# Tuning a minibinder against an OB domain-containing protein

The site on this OB domain-containing protein from Actinomyces graevenitzii asks for two kinds of chemistry. A leucine-rich helical stretch offers greasy surface to bury, while its acidic neighbor needs polar partners to replace the water that binding removes. Strands and loops add further surface, and a helical minibinder of 65 residues has to span it all.

Target sequence: MSLFRKLKHLLTTSRDDLEAADEQEVAGAHAQTKIAEVKERQPVKIAGVVRSVTYSPAKARPIFVACLYDGTASIDLAWMGRREVAGIWPGIHLVANGTVVAGRTRPTIFNPAYEIVDEA

Starting binder: QKRYTYYGLKRELRIFVKQYEKLLILFDEMERDPNASEEELAMARAFIDYYARKIKIVIEALKAA

In silico complex, binder last:
Amino acid sequence: MSLFRKLKHLLTTSRDDLEAADEQEVAGAHAQTKIAEVKERQPVKIAGVVRSVTYSPAKARPIFVACLYDGTASIDLAWMGRREVAGIWPGIHLVANGTVVAGRTRPTIFNPAYEIVDEA
Amino acid sequence: QKRYTYYGLKRELRIFVKQYEKLLILFDEMERDPNASEEELAMARAFIDYYARKIKIVIEALKAA
């Protein structure tokens, strides 16, 4: 590939591809497994950015769900018995350990061990 | 809402800095290439300047956040 063609390629890479690559790099520093490669009933150590959170309704059984994305796929982290988890909101990065199970919409880890990672 | 803005700006900065660094490396290679035209070098330099301005804007926005 010529140097000028390399320039054009660099300038036309999509925002989504740049974002995915960035998140893979950040997650790769902490994770042992890519989210796209997790398998049911296996313990994993994963990392990523929280893209969204879901709160249970006031009258429903308490559950707090965070959608974690690592540049390859998304997984749900669900805390049974919690309506919120301090420090977890969209945009934060975290590392989670737990066993993957099938979830309603995507793979899920219930009550994971976790650590919030500070991103400078 | 403030936290979304802050994290979004930090991500934009990280992406812009990475692209800027790649562009600087490529420009250095193009300067050493006898086949690179003056027009091609000028285009690369213009994009380097463009990304430098974008980075500065994001940094100023982070100071205001």

Every structure here is a computational prediction, and every outcome is calculated from the modelled interface rather than measured. Mutations always refer to the binder. Each mutant is built from and compared with the current lead, the best design so far.

## 1. R3H and Y6R

The predicted effect of R3H with Y6R on binding is positive. In the binder's first helix, H3 keeps arginine's contact with target W89 and adds a hydrogen bond to it, while position 6 has no steady partner before or after. Binder Y4 and Y7 gain contacts with target G91 and E23, respectively, though binder R14 loses its salt bridge to that glutamate. Neither mutation can be credited alone, and both carry forward.

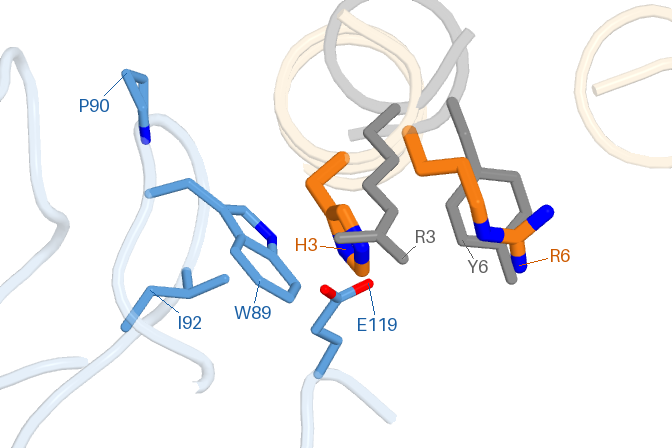
R3H and Y6R, with old side chains in gray, new ones in orange, and target W89, P90, I92 and E119 in blue. Dashes in these pictures mark polar contacts in a single prediction; the description keeps to bonds found in a majority of the models.

## 2. F47L

With F47L, the binder's modelled hold on the target is looser. In the second helix, F47 rests against target L11, and leucine reaches both L7 and L11. Touching more residues need not mean fitting better, and the broad ring may cover this patch more effectively. F47 stays.

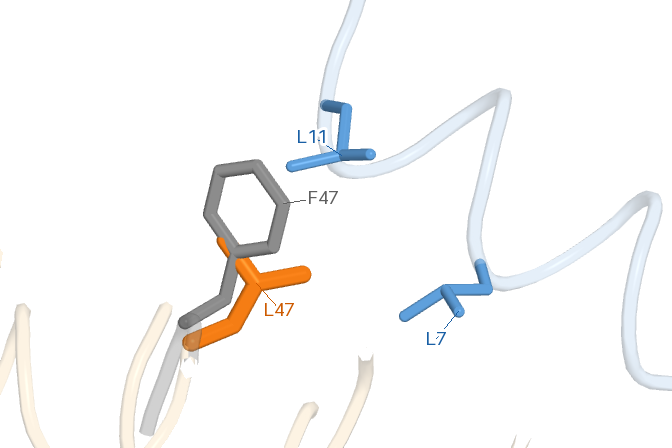
F47L beside target L7 and L11.

## 3. I15L

Relative to the current lead, I15L greatly weakens the predicted association. I15, midway along the first helix, nestles against target L18, E19 and D22. The mutant cannot be placed reliably, so its contacts are unknown. Since the side chains are isomers, isoleucine's branching may be what matters. I15 is kept.

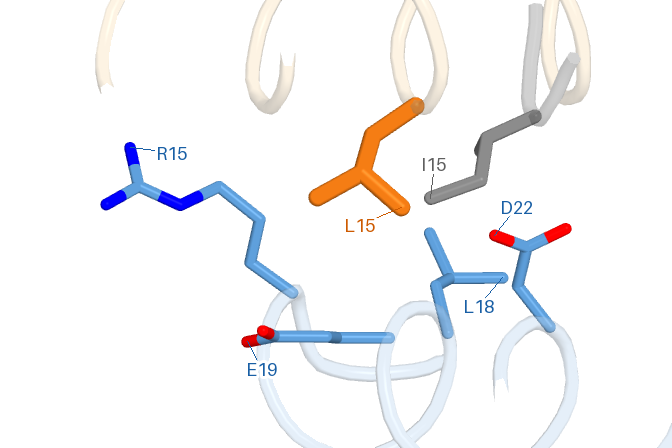
I15L with target R15, L18, E19 and D22.

## 4. Y4M and F47V

The Y4M/F47V mutant's affinity is estimated to be lower than the current lead's. It removes the rings that meet target P90 and G91 at one end of the site and L11 at the other. No dependable bound arrangement emerges to explain the loss, and the pair is dropped.

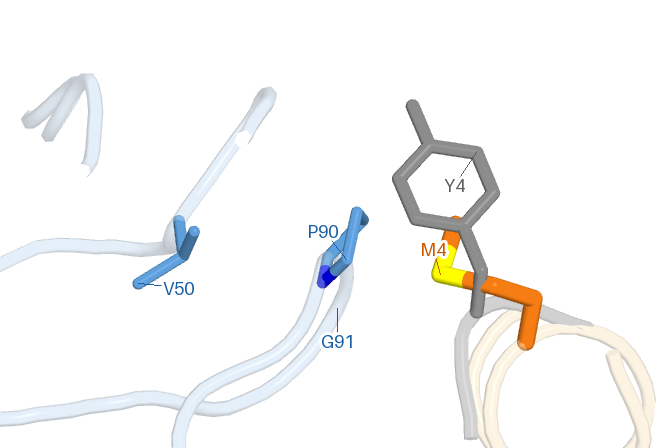
Y4M near target V50, P90 and G91.

## 5. E12D

The computed effect of E12D on binding is strongly positive. This first-helix carboxylate keeps its salt bridge to target R15 on a side chain one carbon shorter. Aspartate may give up less freedom in forming that bridge. Still, the contacts do not explain so large a gain: binder D12 now lies near target E19, and binder R11 near target R15, both like-charge pairings. E12D joins the current lead.

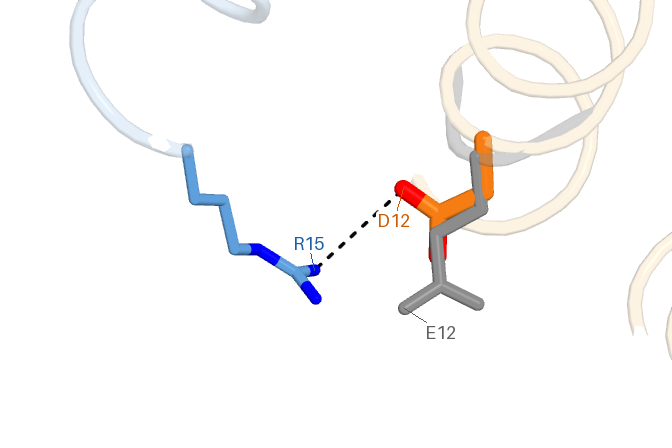
E12D beside target R15.

## 6. Y7H

With Y7H, the predicted hold is much looser. From the first helix, Y7 hydrogen-bonds to target E23 and lies against V49, G91 and H93. Histidine keeps target V49 and G91 and bonds to E119, but loses E23 and H93, perhaps because it reaches them less easily. Y7 stays.

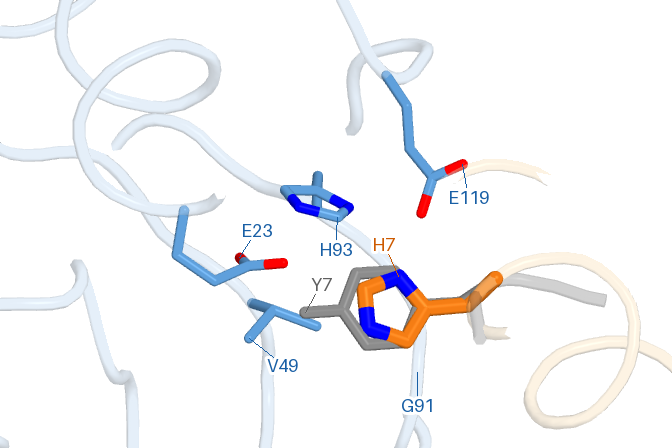
Y7H among target E23, V49, G91, H93 and E119.

## 7. Y4M and E40N

Relative to the current lead, Y4M with E40N strengthens the modelled association. Binder M4 still touches target P90, but gives up a backbone hydrogen bond to it and the contact with G91. In the second helix, N40 meets target F4 as glutamate does, while binder M43 shifts from target F4 to L11. Shedding a charge beside a hydrophobic ring could help, although neither mutation is isolated. Both carry forward.

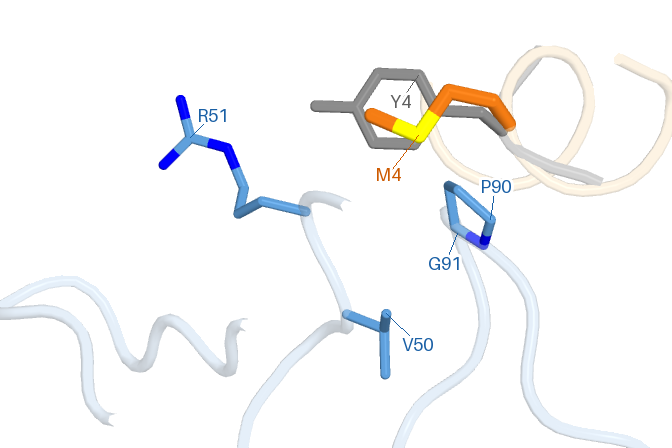
Y4M with target V50, R51, P90 and G91.

## 8. Y7H and R11Q

The Y7H/R11Q mutant's estimated affinity is close to the current lead's. Here binder H7 keeps all of tyrosine's partners and adds a hydrogen bond to target E119. One turn along, Q11 trades arginine's salt bridge with target E19 for hydrogen bonds to D22, E23 and the E19 backbone, and removes a positive charge near target R15. Gains and losses may cancel, and neither mutation is adopted.

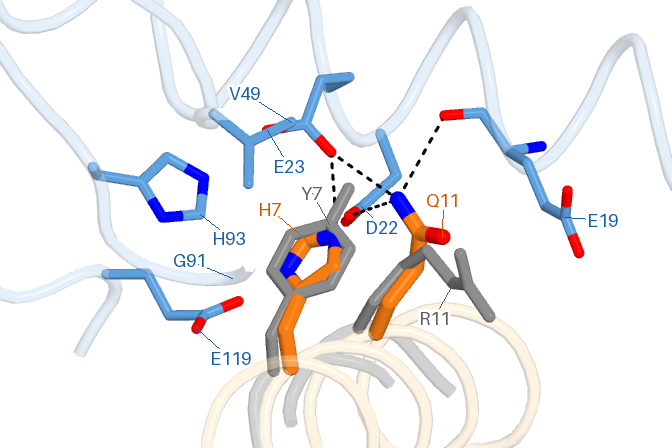
Y7H and R11Q with target E19, D22, E23, V49, G91, H93 and E119.

## 9. Y7N and N40I

The predicted effect of Y7N with N40I is strongly negative. Binder N7 replaces tyrosine's whole network with a hydrogen bond to the backbone of target G91. Binder I40 still meets target F4, but binder M43 leaves target L11. Losing the ring is a plausible cause, though I40 may contribute. The pair is discarded.

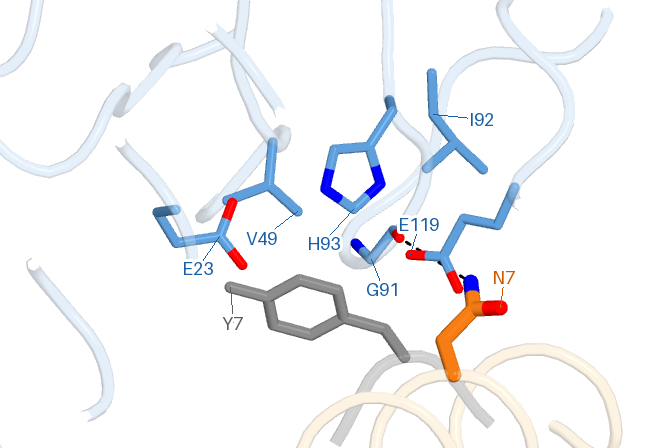
Y7N among target E23, V49, G91, I92, H93 and E119.

## 10. M30F and F47H

With M30F and F47H, the computed hold is much looser. Late in the first helix, F30 adds target L7 to methionine's contact with L3, while binder L26 loses that L3 contact. Binder H47 remains against target L11. Crowding by F30, a polar ring against leucine, or both could be responsible. Neither is kept.

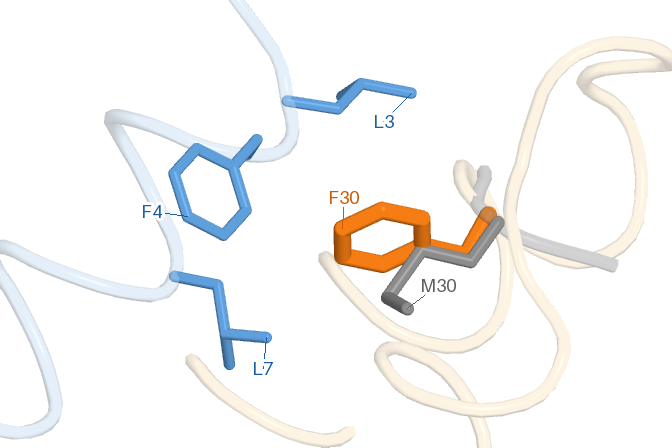
M30F beside target L3, F4 and L7.

## 11. M43A and F47H

Relative to the current lead, M43A with F47H greatly weakens the predicted association. Both original side chains cover target L11. Alanine only grazes it and histidine offers a more polar surface, which probably buries the leucine less favorably. Binder Q19 also loses its hydrogen bond to the backbone of target L10. M43 and F47 stay.

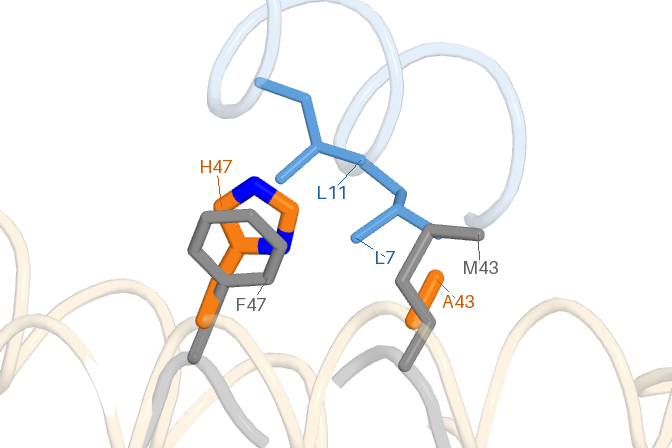
M43A and F47H with target L7 and L11.

## 12. Y7H

The Y7H mutant's affinity is estimated to be lower than that of the current lead, which now includes M4 and N40. Histidine touches target V49 and G91 but loses H93 and the hydrogen bond to E23. Those contacts survive in mutant 8, suggesting that histidine's fit depends on its neighbor at binder position 11. Y7 remains.

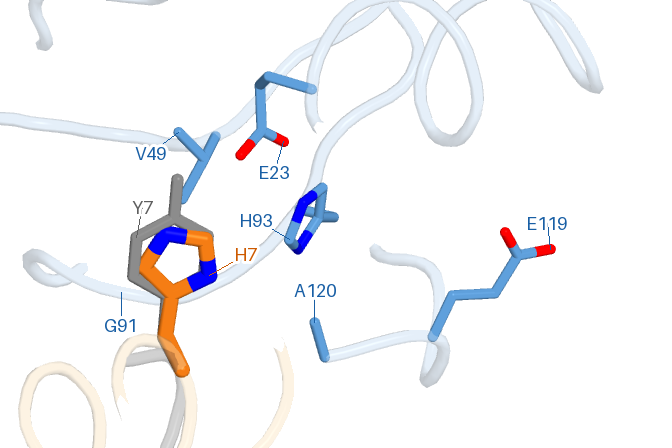
Y7H with target E23, V49, G91, H93, E119 and A120.

## 13. K10Q and R11Q

The modelled effect of K10Q with R11Q is strongly negative. Binder K10 brushes target E119 and A120, whereas Q10 has no lasting contact. Binder Q11 hydrogen-bonds to target E23 but forfeits the E19 salt bridge, and binder Y7 slips off target H93. Removing adjacent positive charges from the first helix plausibly reduces attraction to this acidic surface. The pair is dropped.

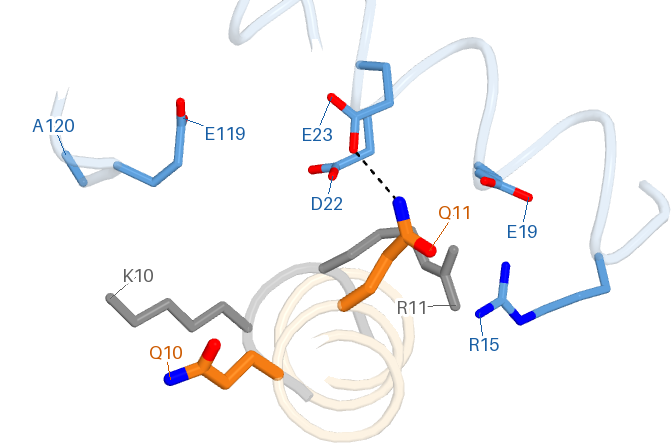
K10Q and R11Q with target R15, E19, D22, E23, E119 and A120.

## 14. K10Q

With K10Q alone, the predicted hold is looser. Glutamine only skims target E119, and lysine's own contacts are faint, so longer-range electrostatic attraction may explain the difference. The loss is smaller than in mutant 13, implying that R11Q adds a cost there. K10 stays.

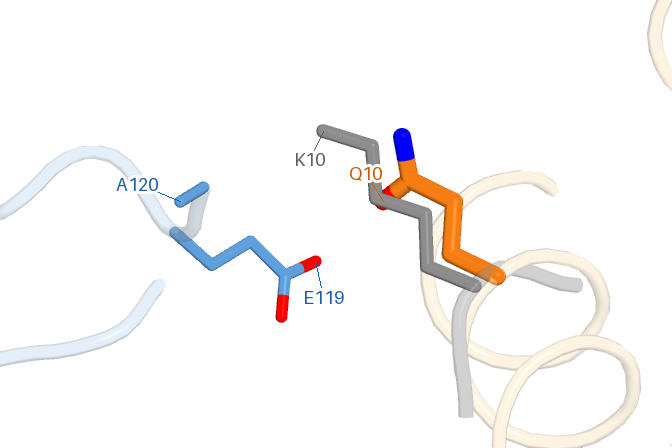
K10Q near target E119 and A120.

## 15. Y20H

Relative to the current lead, Y20H leaves the computed association about the same. Neither ring at this first-helix position steadily engages the target. A new contact between binder N40 and target L7 brings no evident benefit, and Y20 is retained.

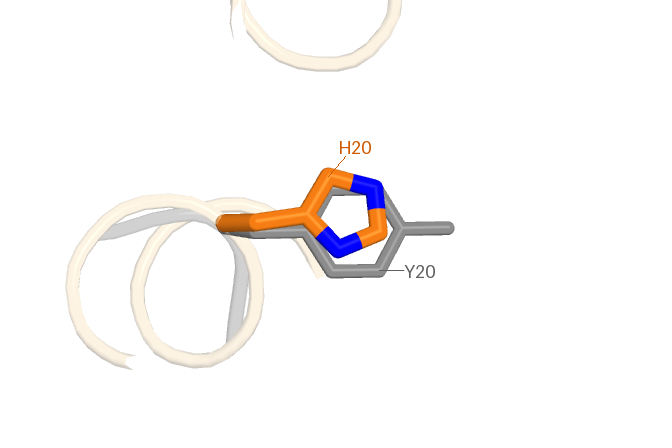
Y20H, with no target residue close enough to draw.

## 16. E29D

The E29D mutant's estimated affinity is close to the current lead's. Near the end of the first helix, either acid leans on target L3 without forming a salt bridge to the target, so length seems to matter little here. E29 stays.

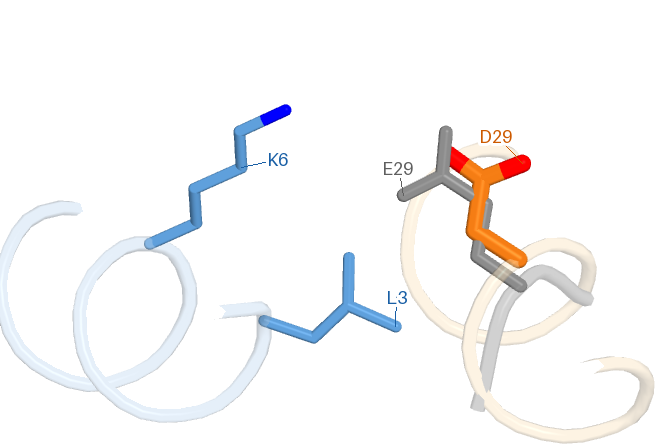
E29D beside target L3 and K6.

## 17. Y7H and F47H

The predicted effect of Y7H with F47H is strongly negative. Of tyrosine's partners, binder H7 keeps only target G91. Binder H47 still meets target L11, but binder Q19 loses its bond to the target L10 backbone. Both ends of the interface may be weakened at once, and the pair is discarded.

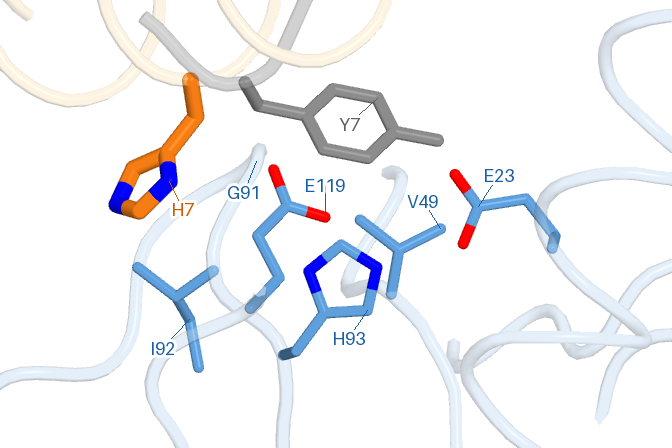
Y7H among target E23, V49, G91, I92, H93 and E119.

## 18. Y7A and F47K

With Y7A and F47K, the modelled hold is much looser. Alanine keeps none of tyrosine's contacts, and binder H3 and M4 no longer rest against target W89 and P90, respectively. Binder K47 reaches target L11 but brings a charge to a greasy patch, probably at a cost in lost hydration. Neither is kept.

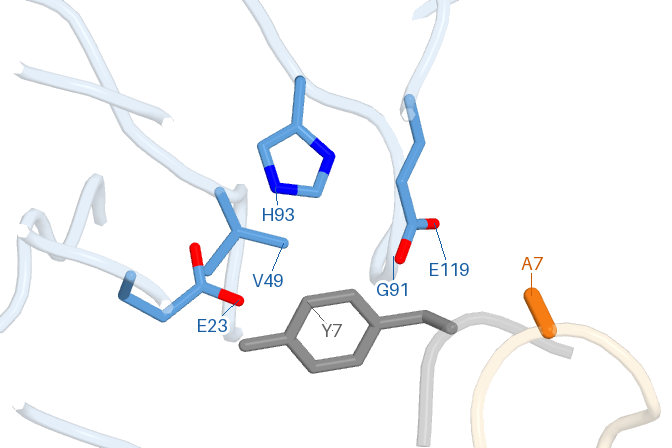
Y7A with target E23, V49, G91, H93 and E119.

## 19. R11H and L26M

Relative to the current lead, R11H with L26M greatly weakens the predicted association. In the first helix, R11 forms a salt bridge with target E19, and L26 fits against target L3, K6 and L7. A shorter, mostly neutral histidine and a more flexible methionine could disturb either patch, but the mutant's placement is too uncertain to tell. R11 and L26 stay.

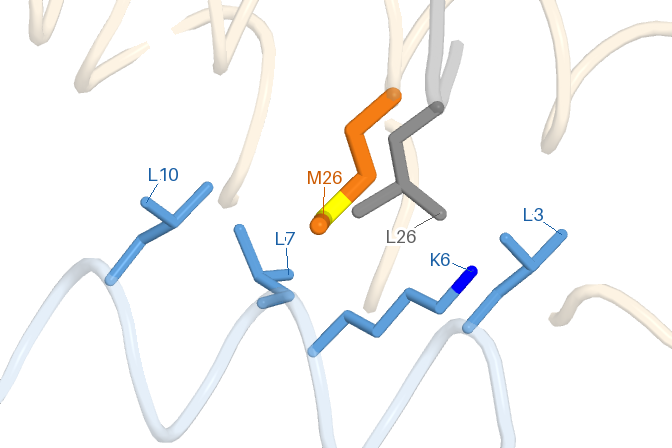
L26M beside target L3, K6, L7 and L10.

## The final design and what the target wants

The best design overall is mutant 7, which carries R3H, Y4M, Y6R, E12D and E40N. Its interface is modelled with confidence, and it is predicted to bind far better than the starting binder.

Final sequence: QKHMTRYGLKRDLRIFVKQYEKLLILFDEMERDPNASEENLAMARAFIDYYARKIKIVIEALKAA

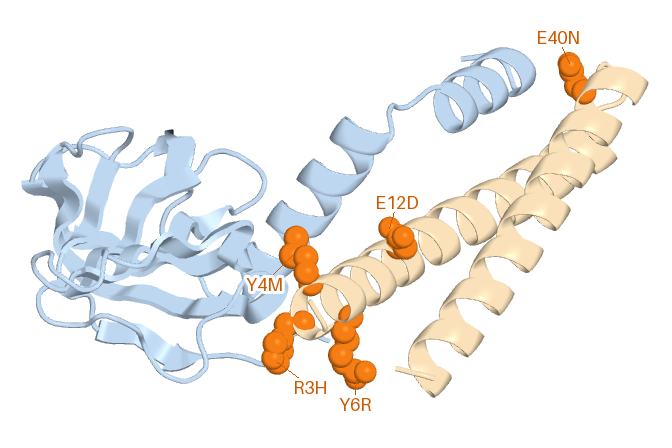
The final complex, with the target in pale blue, the binder in pale orange and side chains that differ from the start as orange spheres.

The predictions favor hydrophobic cover for the target's L3, L7, L10 and L11, supplied by binder L23, L26, M30, M43, A44 and F47. Phenylalanine is preferred at 47: every mutant replacing it fares worse, though only leucine is tested alone.

Along the charged stretch, they favor a short acid at binder position 12 facing target R15, and isoleucine rather than leucine at 15. Binder K10, R11, R14 and K18 offer positive charge to the target's acids, although the last two are never varied. At binder position 7, tyrosine links target E23 to the V49, G91 and H93 surface, and histidine matches it only alongside R11Q.

The binder's H3 with R6, and M4 with N40, are supported only as pairs, while positions 20 and 29 tolerate the replacements tried. The predictions argue against small side chains at 7, smaller or polar ones at 47, and stripping positive charge from 10 and 11.